Student: The target is a nuclear transport factor 2 family protein from Actinomycetes.

Target sequence: MNSVNSALQRARAGMREHLPAERQDWTGGEEDAGTRELVRRFTDASVATDIDGLAALLRDDVRCSMPPTPGLRVGRDAVVNDWVSDGFERLKGLRAVQTSVNRQPAVAFYLWREQEGAYLPLTIDVLRVTGGAITEIVVFHDDQFPRLGLPERLPADGTE

Starting minibinder: GDREELFEEILERIEEAVDFFDEDKEDFELIFEDLVDVAEKYGLDVFDVNNIINQIYEEVEKEAPDEEDKEELESILSLLSQAFLFYINNHI

Backbone model:
Amino acid sequence: MNSVNSALQRARAGMREHLPAERQDWTGGEEDAGTRELVRRFTDASVATDIDGLAALLRDDVRCSMPPTPGLRVGRDAVVNDWVSDGFERLKGLRAVQTSVNRQPAVAFYLWREQEGAYLPLTIDVLRVTGGAITEIVVFHDDQFPRLGLPERLPADGTE
Amino acid sequence: GDREELFEEILERIEEAVDFFDEDKEDFELIFEDLVDVAEKYGLDVFDVNNIINQIYEEVEKEAPDEEDKEELESILSLLSQAFLFYINNHI
């Protein structure tokens, strides 16, 4: 037995004592018009690299993560600071495809790559919407697009 | 209750993945299938899965694995996250 398995066994008791009692808030079922509008605003603000427009859509306690990378960002300021720190406002040539993942609204982003002459995958943002605001974002990396049945490239806009 | 059983079932699959990783086995498919079955049994969405994985990581890290063990755990969690991506791709 390696030390990871030993740590798992010791952690098992701690998890039982602090087992989350919270259940997923209801967000299922068919999207309503308010959710569709919020996802559209998220998409538009993202493509425009409009950080203030994005921040306005988040609940103050929003959670964001990027599996399998460990770590959870909690709070609108933390999420926005990460986006700015990662160079979001300097991105040029974003294109978006609205989709769904696990019956949740999602937006797949593609970035123009001049050497490729195409839009190539960037991220997939899965959005939890509650009460007219985004309460959680799970972001998947570009290597996951095939597993989700998304195109691995999009053609140039305004095909000549 | 049901939440305790859920965590135990996920922990068991993580333990199996650690054993496969340590034995240098490459076929994790059965473990992935079991994780998908767990997610379906409890009606988990991508947010639930991600929350559970992060909680497990935090609890194991508190038990102070060294840096090699942290790297191993992150590799295993990456593999398990791939299994949940496979579940997400399984839509109606």

Tutor: The structures and binding effects here, however plausible, are computed rather than measured.

Student: What does Gln82Lys + Asn89Ile do to the binder?

Tutor: The pair is predicted to boost binding and becomes the parent sequence. In helix 4, position 89 trades target Arg147 for Val101, Phe140 and Leu148, a hydrophobic patch that plausibly suits isoleucine. Lys82 also reaches target Pro68, which glutamine did not, so either edit may contribute.

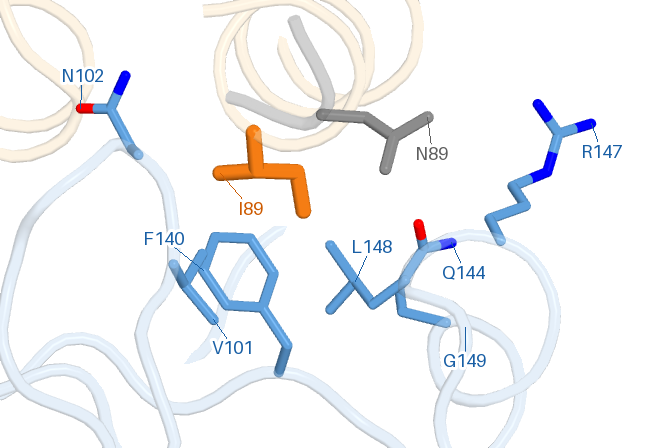
Asn89Ile near target Val101, Phe140, Arg147 and Leu148, with the old side chain gray, the new one orange and target residues blue. In every panel, a dashed line is a polar contact in that particular model; a bond that most other predictions lack is treated as absent in the text.

Student: And Asn50Phe + Leu77Met + Asn90Asp?

Tutor: These are predicted to boost binding, and all carry forward. In helix 3, Phe50 gives up a hydrogen bond to target Ser65 and rests against Pro67, a good partner for an aromatic ring. Met77 grazes target Pro70, while position 90 lets go of Arg147. Binder Asp45 and Asp48 also gain salt bridges to target Arg128, so the credit cannot be divided.

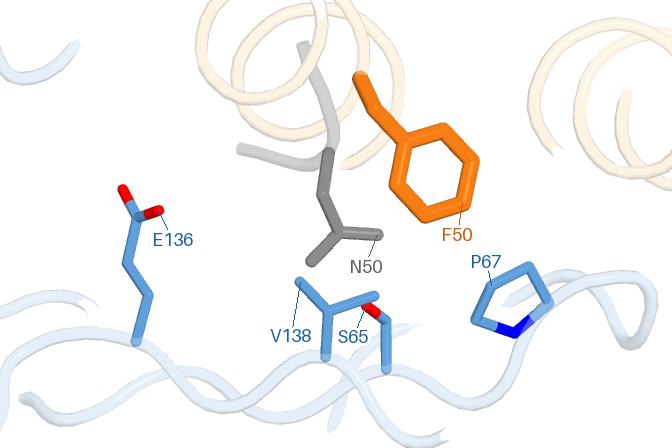
Asn50Phe beside target Ser65, Pro67, Glu136 and Val138.

Student: What about Arg3Lys + Leu11Val + Leu85Asp?

Tutor: They are predicted to diminish binding sharply, so the parent sequence stays. In helix 1, Lys3 lacks arginine's hydrogen bond to the target's Pro20 backbone, and the shorter Val11 loses target Arg12. Asp85 only skims target Pro68, Phe140 and Gln144, where leucine fitted closely. A charge on that largely nonpolar surface may be costly.

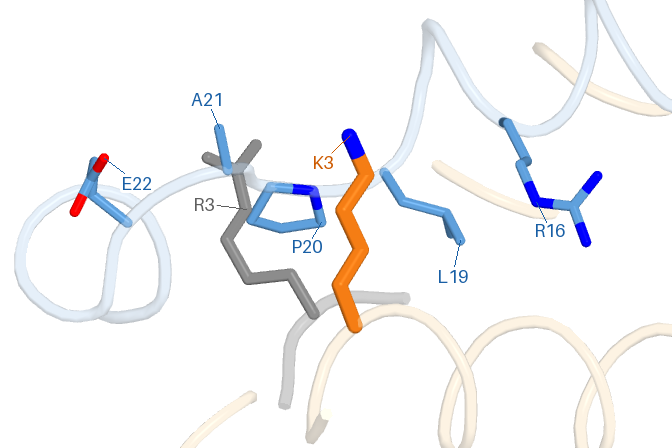
Arg3Lys near target Arg16, Leu19, Pro20 and Glu22.

Student: How does Glu8Trp + Gln55Lys fare?

Tutor: It is predicted to diminish binding greatly and is dropped. Trp8 lies against the target's Arg12, Met15, Arg16 and Leu19, but sacrifices glutamate's salt bridges to both arginines. Lys55 puts a positive charge near target Arg23. Both edits probably worsen the charge match.

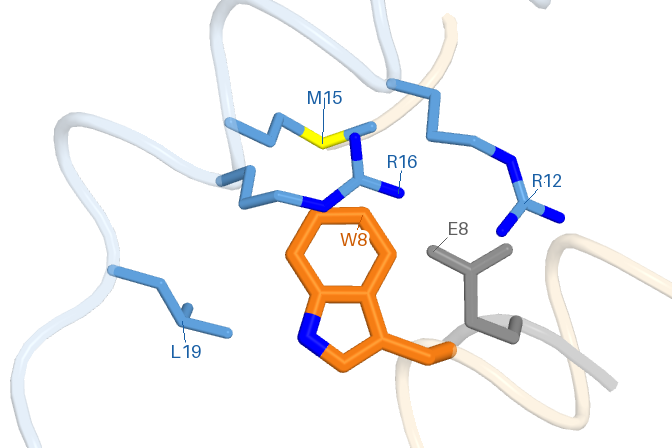
Glu8Trp beside target Arg12, Met15, Arg16 and Leu19.

Student: And Phe50Ser + Ser78Trp?

Tutor: This design is predicted to diminish binding, so we keep the parent sequence. Ser50 restores the hydrogen bond to target Ser65 but leaves Pro67, while position 78 shifts from target Pro70 to Pro68. Either the lost ring or the added bulk could be responsible.

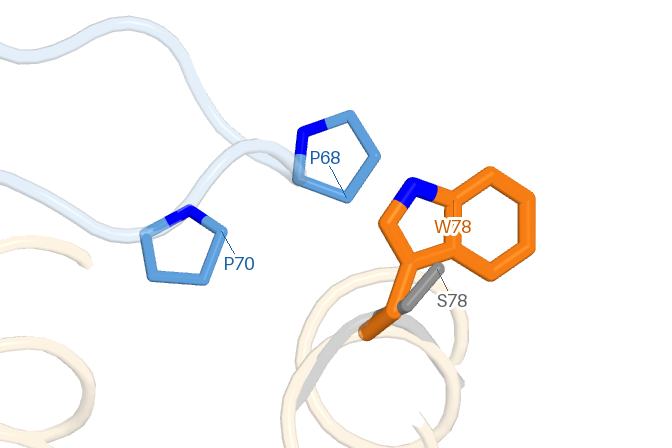
Ser78Trp near target Pro68 and Pro70.

Student: What happens with Leu11Phe?

Tutor: It is predicted to boost binding and joins the parent sequence. Leucine touched target Leu8 and Arg12; phenylalanine keeps both and adds Ala11 and Met15. The larger side chain probably fills the space against this target helix better.

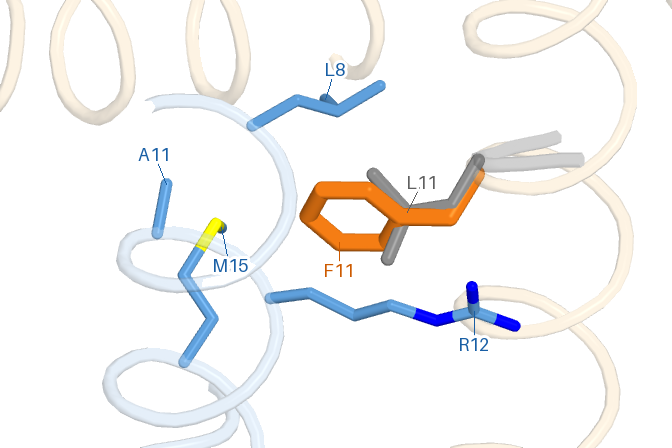
Leu11Phe among target Leu8, Ala11, Arg12 and Met15.

Student: How about Arg3Leu + Phe47Leu + Ser81His?

Tutor: That combination is predicted to diminish binding substantially and is discarded. Phe47, in helix 3, spanned the target's Asn102, Gln104, Val126, Arg128 and Val138. Leucine loses both valines, perhaps leaving the sheet poorly covered. Leu3 also forfeits hydrogen bonds to the target backbone, and His81 adds target Pro67, so no single cause is isolated.

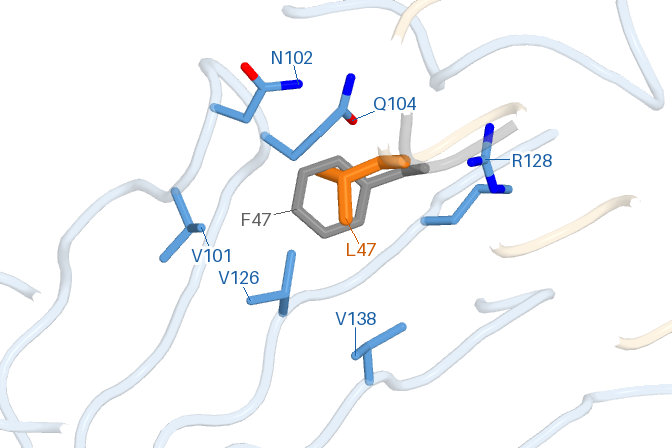
Phe47Leu near target Asn102, Gln104, Val126, Arg128 and Val138.

Student: And Phe47Thr + Asp69Val?

Tutor: These are predicted to diminish binding severely and are left behind. Asp69 previously touched target Val4, and Phe47 covered the sheet. The new complex is too uncertain for its contacts to be read, though shrinking position 47 is a plausible cause.

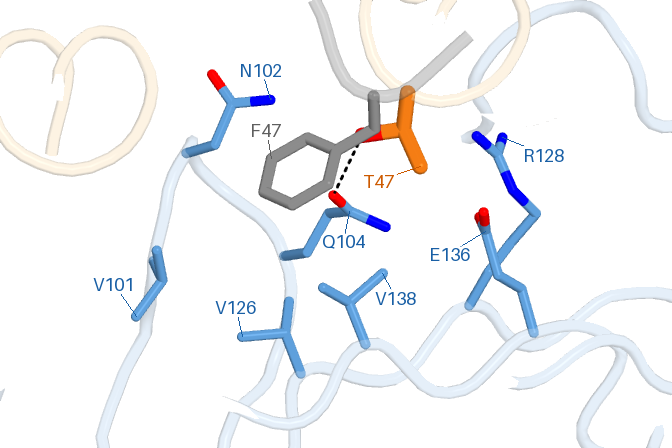
Phe47Thr with target Asn102, Gln104, Val126, Arg128 and Val138.

Student: What does Arg3Leu + Gln55Met do?

Tutor: Predicted binding is about the same, and the parent sequence stands. Leu3 loses hydrogen bonds to the backbone of target Pro20 and Ala21 but keeps Trp26. Met55 settles against target Trp26 and Arg63, which glutamine only brushed. Either the arginine is dispensable or methionine compensates.

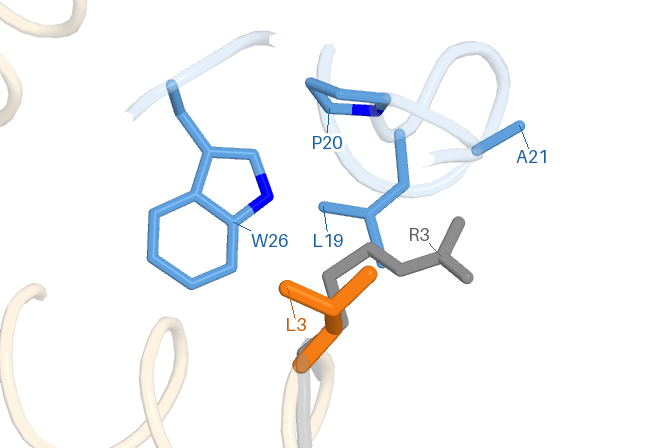
Arg3Leu near target Leu19, Pro20, Ala21 and Trp26.

Student: And Ser81Phe + Phe86Asn?

Tutor: Together they are predicted to boost binding, and both are kept. In helix 4, Phe81 covers target Pro68 and Pro70, whereas serine reached only Pro68. Asn86 replaces a ring lacking steady target contact with a hydrogen bond to target Arg147. Both look chemically well matched, and either could explain the gain.

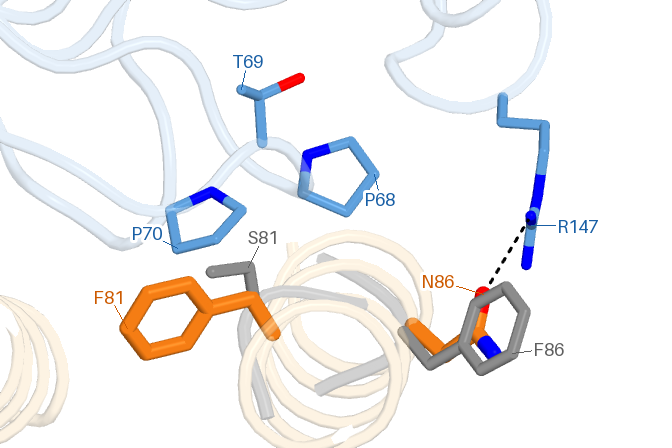
Ser81Phe and Phe86Asn with target Pro68, Thr69, Pro70 and Arg147.

Student: What about Asp27Ala?

Tutor: It is predicted to leave binding essentially unchanged and is not adopted. Neither side chain at this loop position steadily touches the target, which probably explains the indifference.

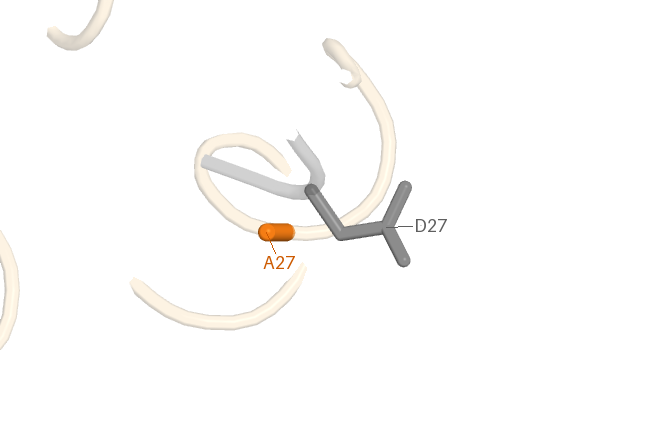
Asp27Ala, with no target residue close enough to draw.

Student: How does Ser78Thr + Phe81Met turn out?

Tutor: It is predicted to diminish binding steeply, so the parent sequence remains. Thr78 grazes target Pro68 and Pro70 as serine did, and Met81 touches both as phenylalanine did. Elsewhere, binder Phe7 loses target Arg16 and binder Gln55 loses target Arg63, but the contacts do not explain so large a drop.

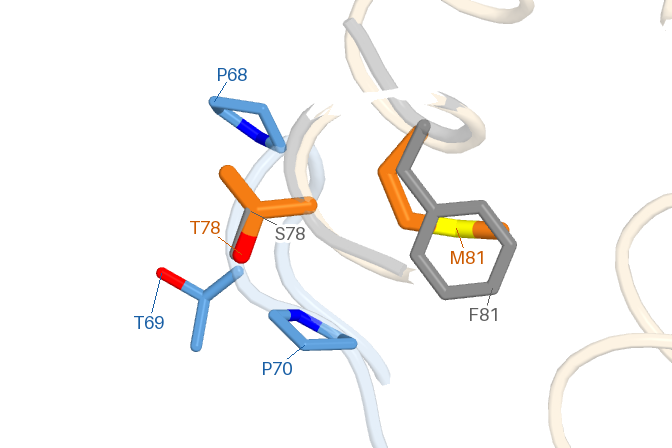
Ser78Thr and Phe81Met near target Pro68, Thr69 and Pro70.

Student: And Ile92Ser?

Tutor: This edit is predicted to boost binding and enters the parent sequence. The binder's terminal residue leaves target Leu148, meets Val101 and forms a hydrogen bond to the Asn102 backbone. Binder Ile89 also gains target Phe140 and Gln144. A small polar end may let helix 4 seat better.

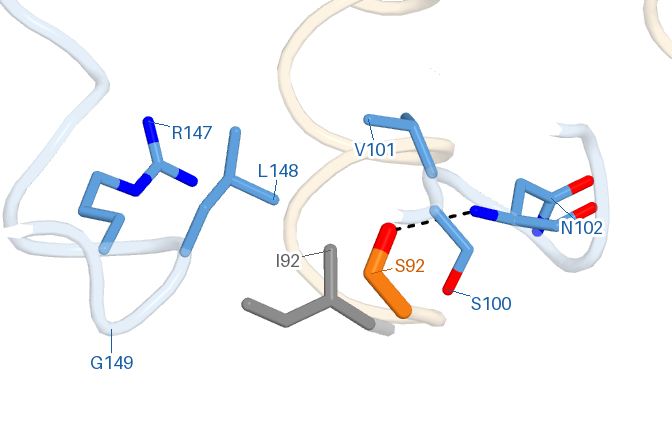
Ile92Ser near target Val101, Asn102 and Leu148.

Student: What comes of Glu68Ser + Ile88Phe?

Tutor: The pair is predicted to diminish binding and is set aside. Position 68 has no steady target contact either way. Phe88 keeps isoleucine's contacts with target Val101 and Asn102 and adds Val126 and Phe140, but binder Phe47 loses target Asn102, Gln104 and Val126. The two rings may compete for space.

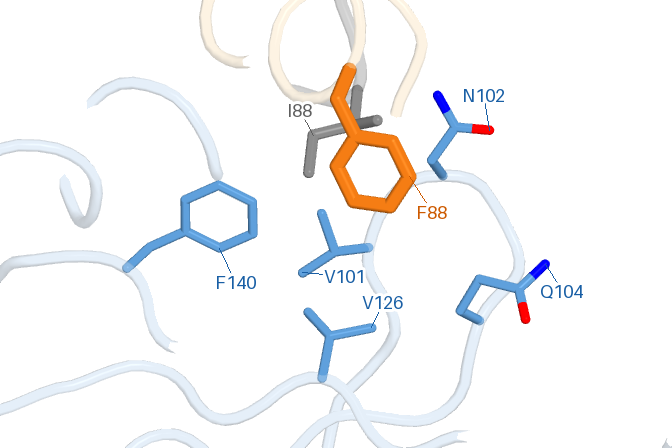
Ile88Phe among target Val101, Asn102, Val126 and Phe140.

Student: And Phe50Lys + Asp69Ala + Glu74Ser?

Tutor: Binding is predicted to hold roughly level, so the parent sequence is retained. Lys50 exchanges the ring's contacts with target Pro67 and Val138 for a salt bridge to Glu136 and a hydrogen bond to Ser65. Ala69 and Ser74 loosen their hold on target Val4 and Pro70, respectively. Charge pairing may substitute for nonpolar contact at position 50.

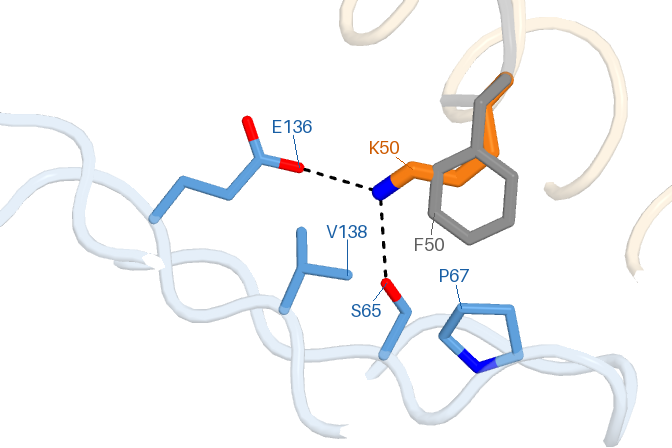
Phe50Lys beside target Ser65, Pro67, Glu136 and Val138.

Student: What about Glu12Tyr + Glu58Ser + Glu72Lys?

Tutor: They make little predicted difference and are not kept. Tyr12 loses a faint contact with target Arg12, Ser58 loses a hydrogen bond to the target's Leu72 backbone, and Lys72 touches target Val4 as glutamate did. None of these glutamates formed a salt bridge with the target, perhaps explaining the tolerance.

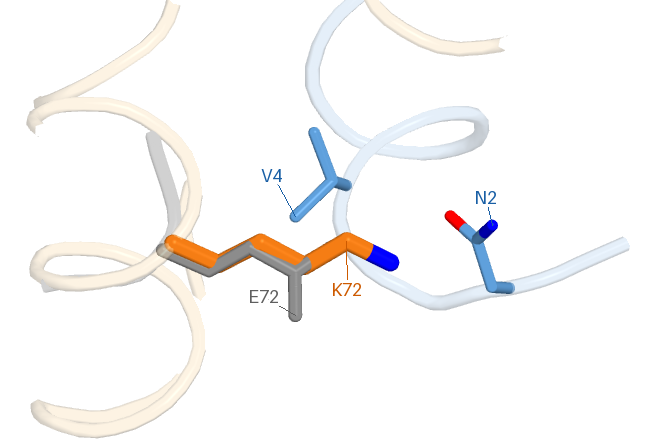
Glu72Lys near target Asn2 and Val4.

Student: And Lys41Glu + Ile88Phe?

Tutor: This is predicted to diminish binding, leaving the parent sequence in place. Position 41, in helix 2, makes no steady target contact before or after. Phe88 again adds target Val126 and Phe140, while binder Phe47 loses target Asn102 and Val126. Seeing this with two different partner edits points to crowding by Phe88.

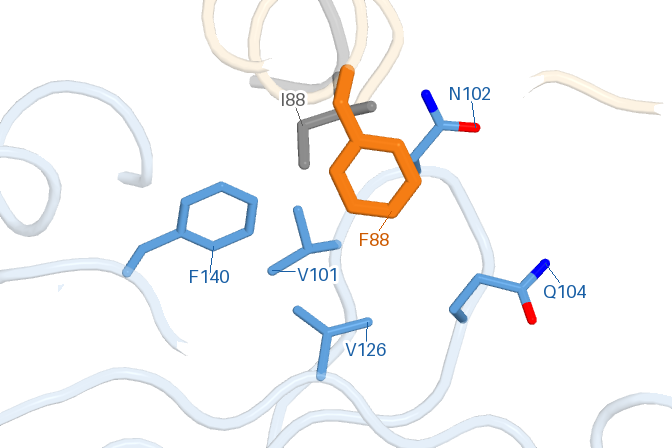
Ile88Phe near target Asn102, Gln104, Val126 and Phe140.

Student: Which design is best overall?

Tutor: The parent sequence established by Ile92Ser, which is predicted to bind far better than the start, with a confidently modelled interface. It also carries Leu11Phe + Asn50Phe + Leu77Met + Ser81Phe + Gln82Lys + Phe86Asn + Asn89Ile + Asn90Asp.

Its sequence: GDREELFEEIFERIEEAVDFFDEDKEDFELIFEDLVDVAEKYGLDVFDVFNIINQIYEEVEKEAPDEEDKEELESIMSLLFKAFLNYIIDHS

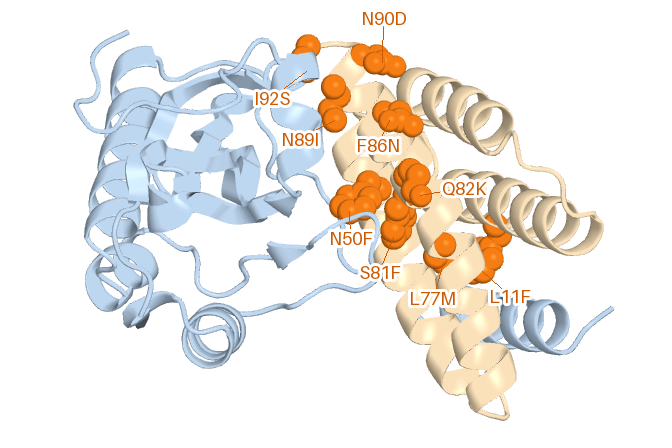
The final complex, with the target pale blue, the binder pale orange and side chains that differ from the start as orange spheres.

Student: So what does this target want from a binder?

Tutor: The predictions favor fitted hydrophobic side chains: binder Phe11 against the target's Leu8 and Met15, Phe47 across Val126 and Val138, Phe81 over Pro68 and Pro70, and Leu85 and Ile89 by Phe140. Binder position 50 accepts phenylalanine against target Pro67, or apparently lysine paired with Glu136.

Around these, they favor acids facing the target's arginines, with binder Glu8 at Arg12 and Arg16, and binder Asp45 and Asp48 at Arg128. Hydrogen bonds from binder Asn86 to target Arg147 and binder Ser92 to target Asn102 complete the edge. Only Phe11 and Ser92 are supported by single edits.

The predictions argue against crowding Phe47 with a ring at 88 and, less directly, against shrinking 11 or 47, removing the acid at 8, placing an acid at 85 or lysine at 55, and combining Thr78 with Met81.